Designing a Minibinder for a CUE Domain-Containing Protein

The target is a CUE domain-containing protein, or possibly one domain of it. Its binding site is a helical surface of hydrophobic and charged side chains, bordered by a short loop and a proline-rich stretch.

Target sequence: MIDEDPTTAPPAPSPADEEVAIGHAVDRLAERFPGVDRERIVELVHEHHDDFSGASVRDFIPVLIEHDVRRRLTAEAD

Starting binder, 89 residues: SLSPADRKLYAKAKVFITEAVESPDDKVGDAARDVFKEVAEQKSMEIVLRLLKDFIEEVEKAKSPEDKAKRLKKLLKKVKKAKAAEAAQ

Folding the sequences together gives this model.
């Protein structure tokens, strides 16, 4: 019996872990919006990431950025 | 620095946050996004943990996407009140 509790997670990701998660968010957005240049997606992600520059609790930031950019790109496709 | 129980709560909350923010119902996703933008700006981990516990409870109680969005909007007001109280110190 070697199962570990899979729900254990660190409360504060390293800056490198955060950047990896942001990179994954860019990848998912690019796949969802194939008609949008990847460079534009990267620009939007950086813009929204800057909105969190002062945040203390950073574990949720990549998910929030992806949501915000997805909503903006969806609105622009109209 | 967090206790094992607090780490477990935090990990559970992250799953619930991800599901709420990525909800196919945009009202739920937008409300969750607003709550967790404010949570990200909290300075006290004690307050963060309490808010995460409240979040899980409200999501688990929700009976529909509309109810979930309404509950998350109420939680947003609670988070903003906690943020304002912290800033007033």
């Amino acid at each position: 019996m070697i199962d570990e509790d899979p729900t254990t997670a660190p409360p504060a990701p390293s800056p490198a872990d955060e950047e990896v998660a942001i990179g994954h968010a860019v990848d998912r957005l690019a796949e969802r919006f194939p008609g949008v240049d990847r460079e534009r997606i990267v620009e939007l992600v950086h813009e929204h990431h800057d909105d969190f520059s002062g945040a203390s609790v950073r574990d949720f930031i990549p998910v929030l950025i992806e949501h915000d950019v997805r909503r903006r790109l969806t609105a622009e496709a109209d | 620095s967090l206790s094992p129980a607090d780490r477990k709560l935090y990990a559970k909350a992250k799953v619930f946050i991800t599901e709420a923010v990525e909800s196919p119902d945009d009202k739920v996703g937008d409300a969750a996004r607003d709550v967790f933008k404010e949570v990200a700006e909290q300075k006290s981990m004690e307050i963060v943990l309490r808010l995460l516990k409240d979040f899980i409870e409200e999501v688990e109680k929700a009976k529909s996407p509309e109810d979930k969005a309404k509950r998350l909007k109420k939680l947003l007001k609670k988070v903003k009140k906690a943020k304002a109280a912290e800033a007033a110190q």

All structures and outcomes here come from computation, not experiment. Each design mutates the incumbent, the best binder so far. At the start, the binder's first two helices make most of the contacts, reaching from target Pro11 across Phe60 to Arg71.

The first design combines R33P and L52K. Binder Arg33, in helix 2, lies against target His67 and forms a salt bridge with Asp68, while binder Leu52, in helix 3, rests on target Phe60. Predicted binding is far weaker, and no reliable pose emerges. Proline probably disrupts the helix, and lysine brings charge to a hydrophobic contact; either could be responsible.

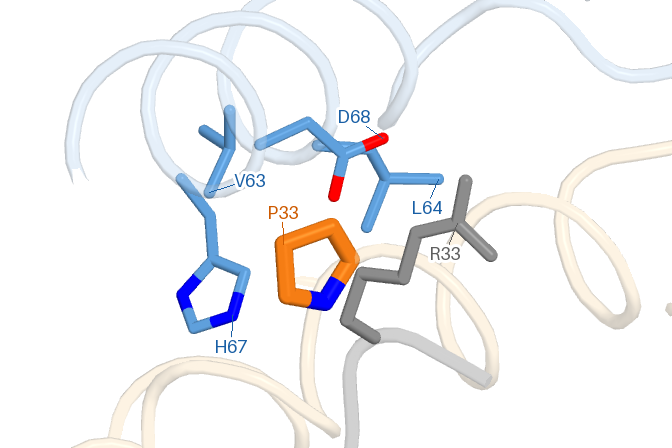
R33P overlaid on the earlier pose, with the old side chain gray, the new one orange, and target Val63, Leu64, His67 and Asp68 blue. Throughout, dashed lines are the polar contacts of just the one model drawn; some don't hold up in repeat predictions, and the text doesn't count them.

Next come A20I, at a helix 1 position with no steady target contact, and Q42L, at a loop position that grazes target Ser56 and Val57. The design ranks higher and becomes the incumbent. Neither side chain gains a contact, although binder Ala13 replaces Ile17 against target Phe60. The contacts do not explain the improvement.

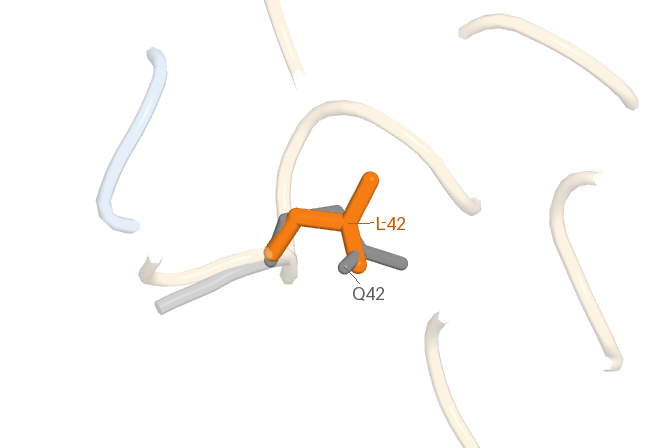
Q42L, with no target residue close enough to draw.

R33H replaces the arginine paired with target Asp68, and K43N changes a loop lysine that brushes target Ser56. Predicted binding is about the same, so the incumbent stays. The histidine lies against target Leu64, His67 and Asp68 and hydrogen-bonds to the last, while the asparagine hydrogen-bonds to Ser56. A polar contact may be able to stand in for the salt bridge.

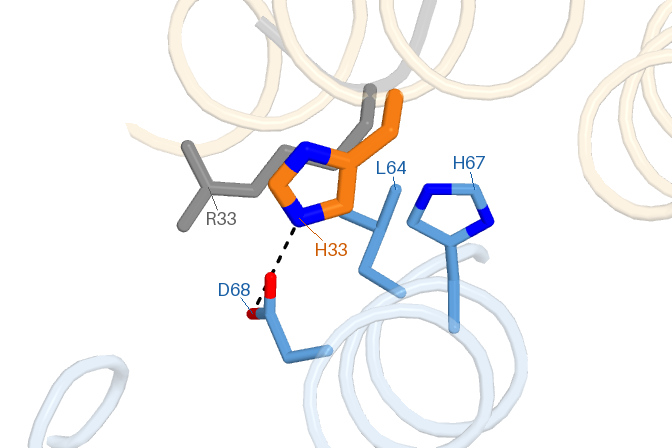
R33H beside target Leu64, His67 and Asp68.

A40L enlarges a helix 2 alanine that touches target Phe52 and makes backbone-to-backbone hydrogen bonds with Ser56 and Val57. This single mutation is predicted to destabilize the complex greatly. Leucine reaches target Val57 and Phe60 but keeps only the Ser56 bond. A small side chain probably lets the two backbones approach closely, an advantage that extra packing does not replace.

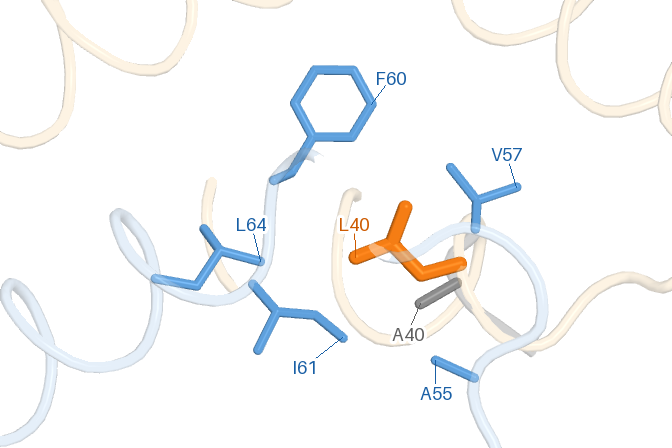
A40L with the old binder overlaid on the new pose, near target Ala55, Val57, Phe60, Ile61 and Leu64.

A40E changes the same alanine, alongside L2S at a loop leucine that contacts target Pro11. The design ranks far lower. The binder adopts a different pose, in which neither new residue holds a steady contact. Glutamate likely fits poorly against the target loop, as leucine did, though the serine may contribute.

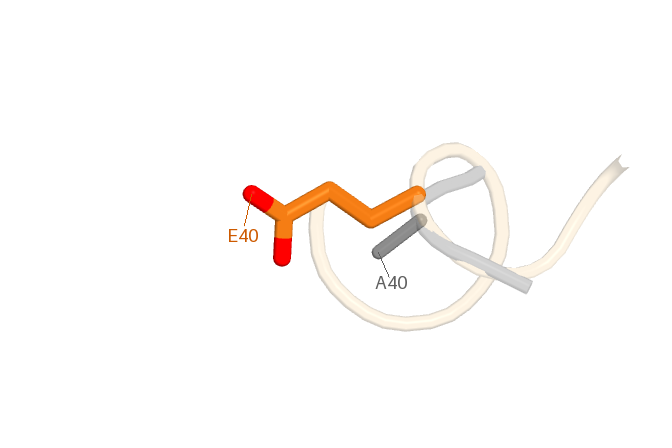
A40E with the old binder overlaid on the new pose and no target residue near enough to draw.

V21A trims a helix 1 valine lying on target Val63 and His67, and D26E lengthens a helix 2 aspartate paired with target Arg71. The ranking is essentially unchanged, and neither is kept. Alanine gives up the packing, while glutamate bridges to both Arg70 and Arg71 of the target, so loss and gain may cancel.

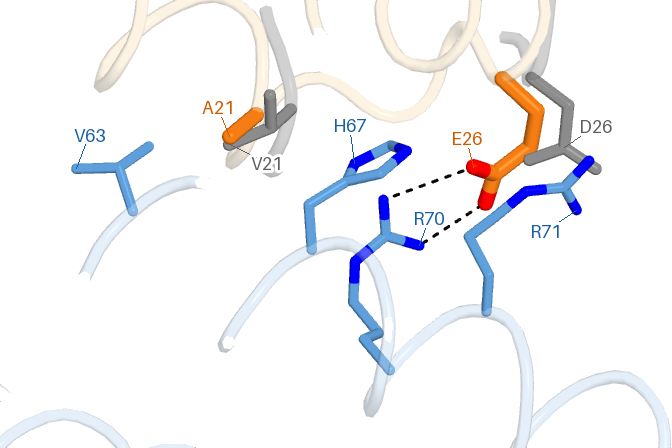
V21A and D26E with target Val63, His67, Arg70 and Arg71.

L42H alters the leucine skirting target Ser56 and Val57, and L52F the one on target Phe60. Predicted binding is weaker. Binder His42 makes a backbone hydrogen bond with target Ser56, and the new phenylalanine still meets Phe60, but the pose shifts and binder Tyr10 and Ala13 leave that ring. Added bulk at position 52 may displace them.

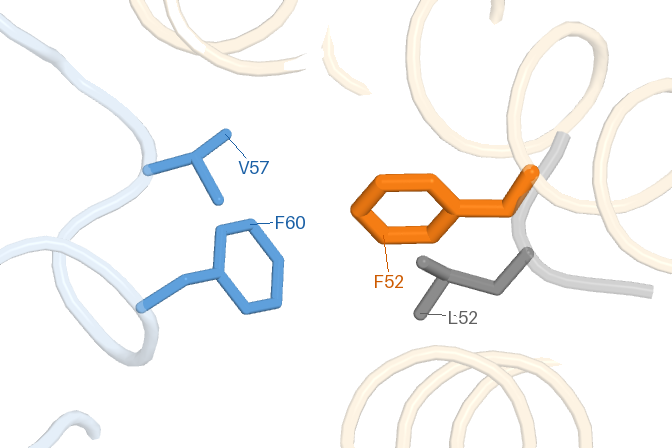
L52F beside target Val57 and Phe60.

L52W puts a larger ring at the same position, together with M45I at a helix 3 methionine that lightly touches target Ala9, Pro10 and Pro11. The pair is predicted to destabilize the complex severely. Isoleucine settles on target Pro10 and tryptophan on Phe60, which loses contact with binder Ala13 and Phe36. Crowding is again plausible, although position 52 has not been changed alone.

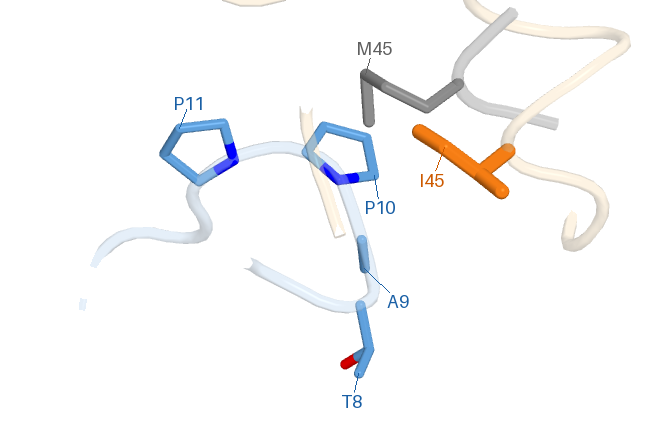
M45I beside target Thr8, Ala9, Pro10 and Pro11.

A40H and L42H change the alanine bonded to target Ser56 and Val57 and the leucine that grazes them. This design ranks far lower. Binder His40 contacts target Phe52, Val57 and Phe60 and hydrogen-bonds to the Val57 backbone, but the backbone-to-backbone pairing disappears. Binder His42 hardly reaches the target. Hydrophobic, acidic and aromatic replacements for Ala40 all fare poorly, which points to size.

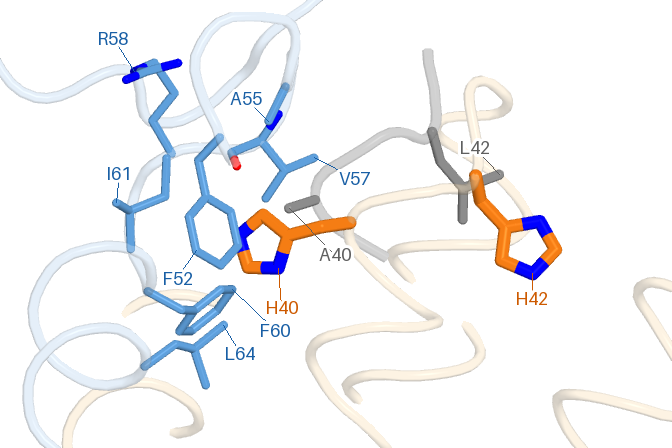
A40H and L42H with target Phe52, Val57, Phe60 and their neighbors.

In helix 2, G29K replaces a glycine just touching target His67, and F36H a phenylalanine seated on target Phe60 and Leu64. Predicted binding is far weaker, with no dependable pose. A polar ring may suit this hydrophobic patch badly, or lysine may lack room.

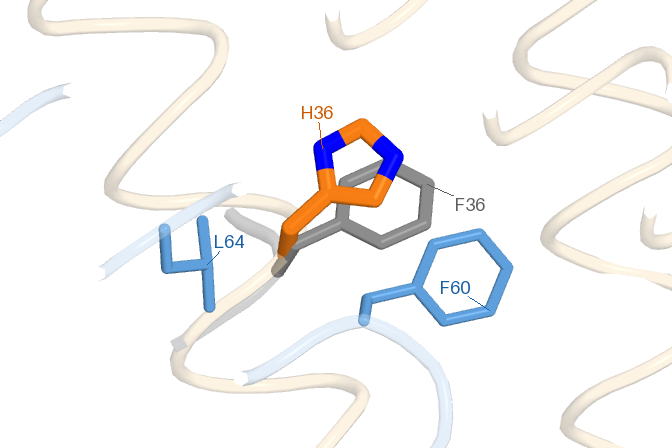
F36H with target Phe60 and Leu64.

F36L changes that phenylalanine again, while R33K replaces the arginine paired with target Asp68. The design ranks about level with the incumbent, which stays. Leucine still covers target Phe60 and Leu64, and lysine keeps the salt bridge. Conserving the chemistry appears to be enough here.

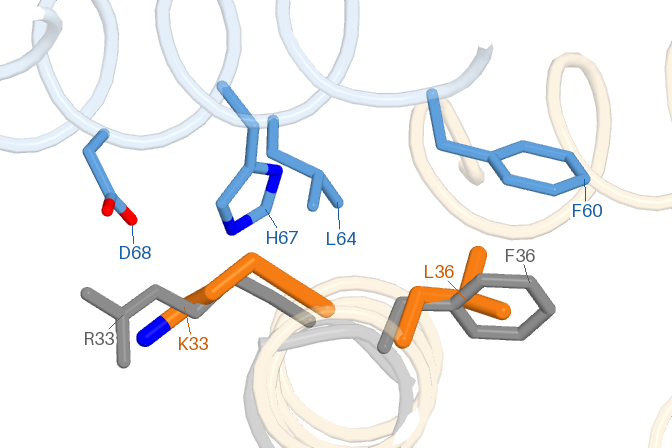
R33K and F36L with target Phe60, Leu64, His67 and Asp68.

L2V shortens the leucine on target Pro11, and K43N replaces the lysine near target Ser56. Predicted binding barely changes, and neither is carried forward. Valine keeps the proline contact and asparagine again hydrogen-bonds to Ser56, suggesting that these loop positions tolerate modest changes.

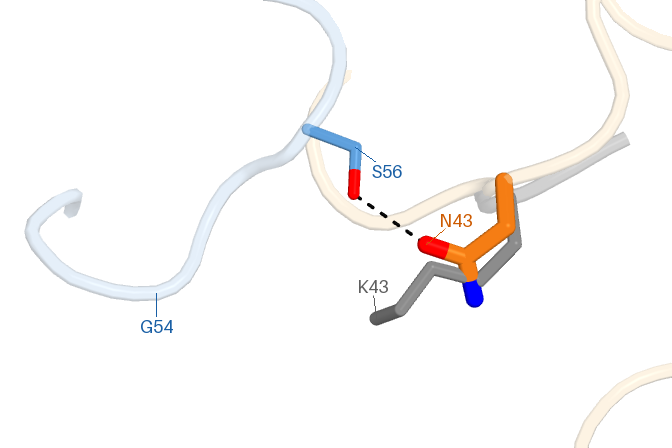
K43N beside target Gly54 and Ser56.

K37I replaces a helix 2 lysine that lies against target Phe52. The mutation is predicted to stabilize the complex and joins the incumbent. Isoleucine keeps the same partner, and elsewhere binder Lys8 meets target Ala9. A fully nonpolar side chain probably suits the aromatic ring better than a flexible, charged one.

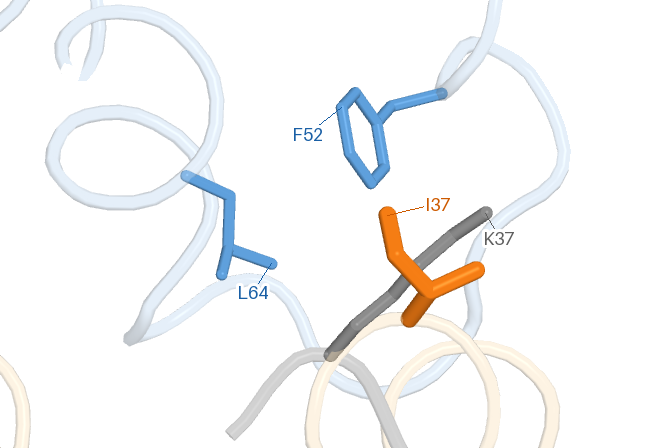
K37I beside target Phe52 and Leu64.

K14S shortens a helix 1 lysine on target Phe60, and R33S the arginine spanning target Leu64, His67 and Asp68. The design ranks lower. Binder Ser14 still touches Phe60. Binder Ser33 touches His67 and hydrogen-bonds to Asp68, but loses the salt bridge and the Leu64 contact. Histidine and lysine both reached Leu64, so length may matter, though the two mutations are not separated.

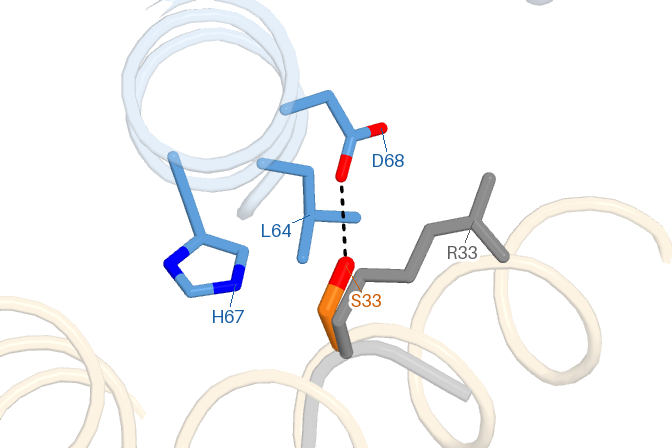
R33S beside target Leu64, His67 and Asp68.

In helix 1, I17V trims an isoleucine that only brushes target Phe60 and Val63, and E22L replaces a glutamate with no steady contact. Predicted binding is stronger, and both are carried forward. Valine rests on target Phe60 and leucine on Val63, Glu66 and His67, while binder Thr18 also meets Val63. The gain may reflect wider packing and the removal of a negative charge that lay near target Glu66 in the starting design.

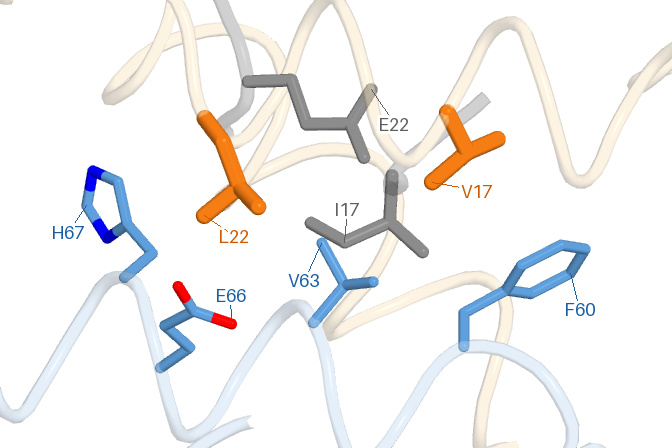
E22L and I17V with target Phe60, Val63, Glu66 and His67.

L2P changes the leucine on target Pro11, and D30L removes a helix 2 aspartate that hydrogen-bonds to target His67 and pairs with Arg71. The ranking holds steady, and the incumbent remains. The new proline scarcely reaches Pro11, and the new leucine lies along Arg71. Backbone hydrogen bonds gained between binder residues 22 and 23 and target Arg70 may offset the losses.

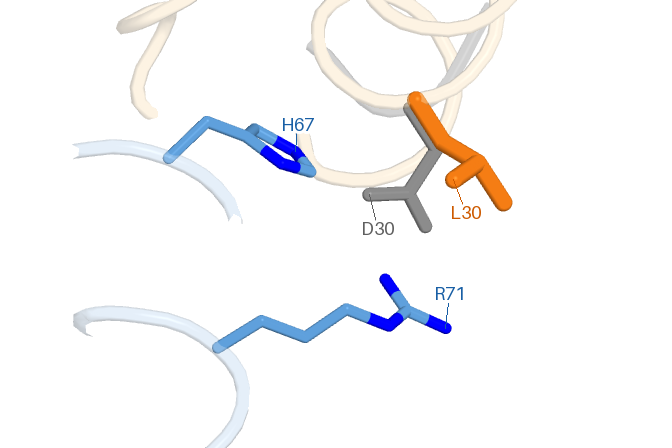
D30L beside target His67 and Arg71.

L22K replaces the leucine covering target Val63, Glu66 and His67. Predicted binding is comparable, so leucine stays. Lysine retains the Val63 contact and forms a salt bridge with Glu66, but approaches the like charge of target Arg28. The new attraction seems to balance that repulsion and the reduced packing.

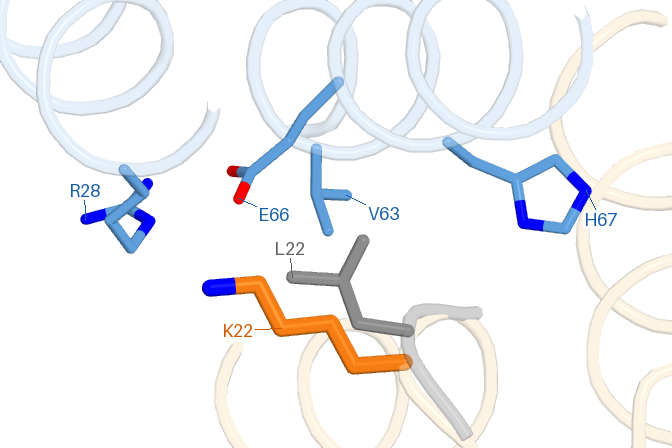
L22K with target Arg28, Val63, Glu66 and His67.

F36L, at the phenylalanine on target Phe60 and Leu64, is now paired with K43D, at the lysine near target Ser56. The design ranks lower. Leucine keeps both contacts and aspartate hydrogen-bonds to Ser56, so the contacts offer no clear cause. Since earlier designs tolerated F36L and K43N, the added negative charge is a suspect, although the background has also changed.

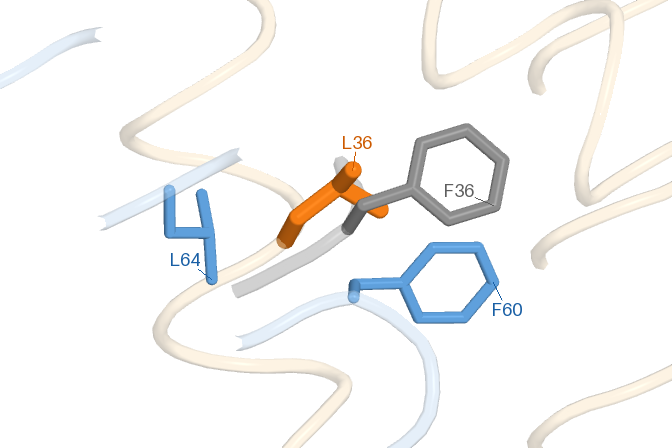
F36L beside target Phe60 and Leu64.

V21N substitutes an amide for the valine on target Val63 and His67. It is predicted to destabilize the complex. Asparagine touches the same residues, but the pose shifts, and binder Tyr10 loses its hydrogen bond to target Asp59. Because alanine was tolerated here alongside D26E, polarity is the likelier problem than the loss of valine's shape.

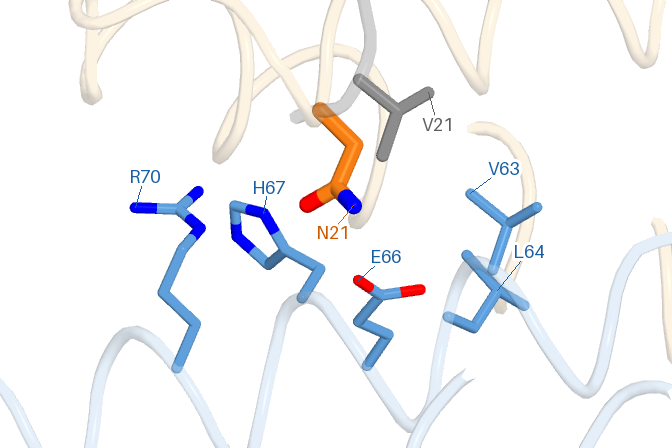
V21N with target Val63, Leu64, Glu66, His67 and Arg70.

The best design overall carries I17V, A20I, E22L, K37I and Q42L. It ranks far higher than the start, and its interface is predicted with confidence.

Final sequence: SLSPADRKLYAKAKVFVTEIVLSPDDKVGDAARDVFIEVAELKSMEIVLRLLKDFIEEVEKAKSPEDKAKRLKKLLKKVKKAKAAEAAQ

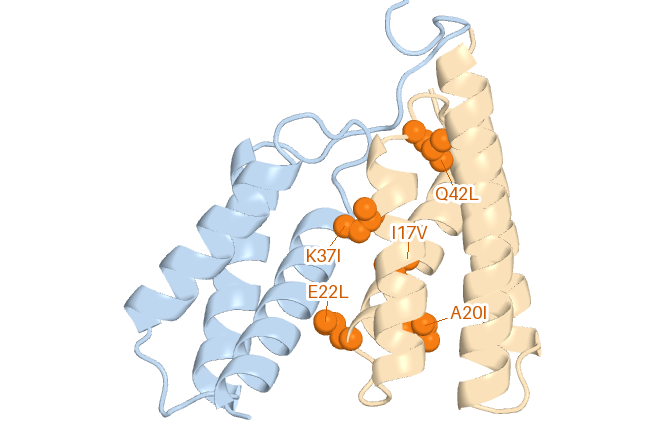
The final complex, with the target pale blue, the binder pale orange and the side chains that differ from the start as orange spheres.

The predictions favor a hydrophobic center with matching charges around it. Binder Val17, Phe36 and Leu52 gather around target Phe60, binder Ile37 covers target Phe52, and binder Thr18, Val21 and Leu22 meet target Val63. Leucine can serve at position 36 in some settings, and lysine at position 22. Around this center, binder Tyr10 and Lys14 engage target Asp59, and binder Asp26 and Asp30 face the target's Arg70 and Arg71, though Asp30 appears replaceable. Position 33 suits a side chain that can both reach target Leu64 and bond to Asp68.

Above all, the predictions favor keeping alanine at binder position 40, where the backbone pairs with target Ser56 and Val57. They disfavor bulk there and asparagine at position 21. With less certainty, because the mutations came in pairs, they also argue against proline or serine at 33, histidine at 36, aspartate at 43, and lysine or aromatic rings at 52.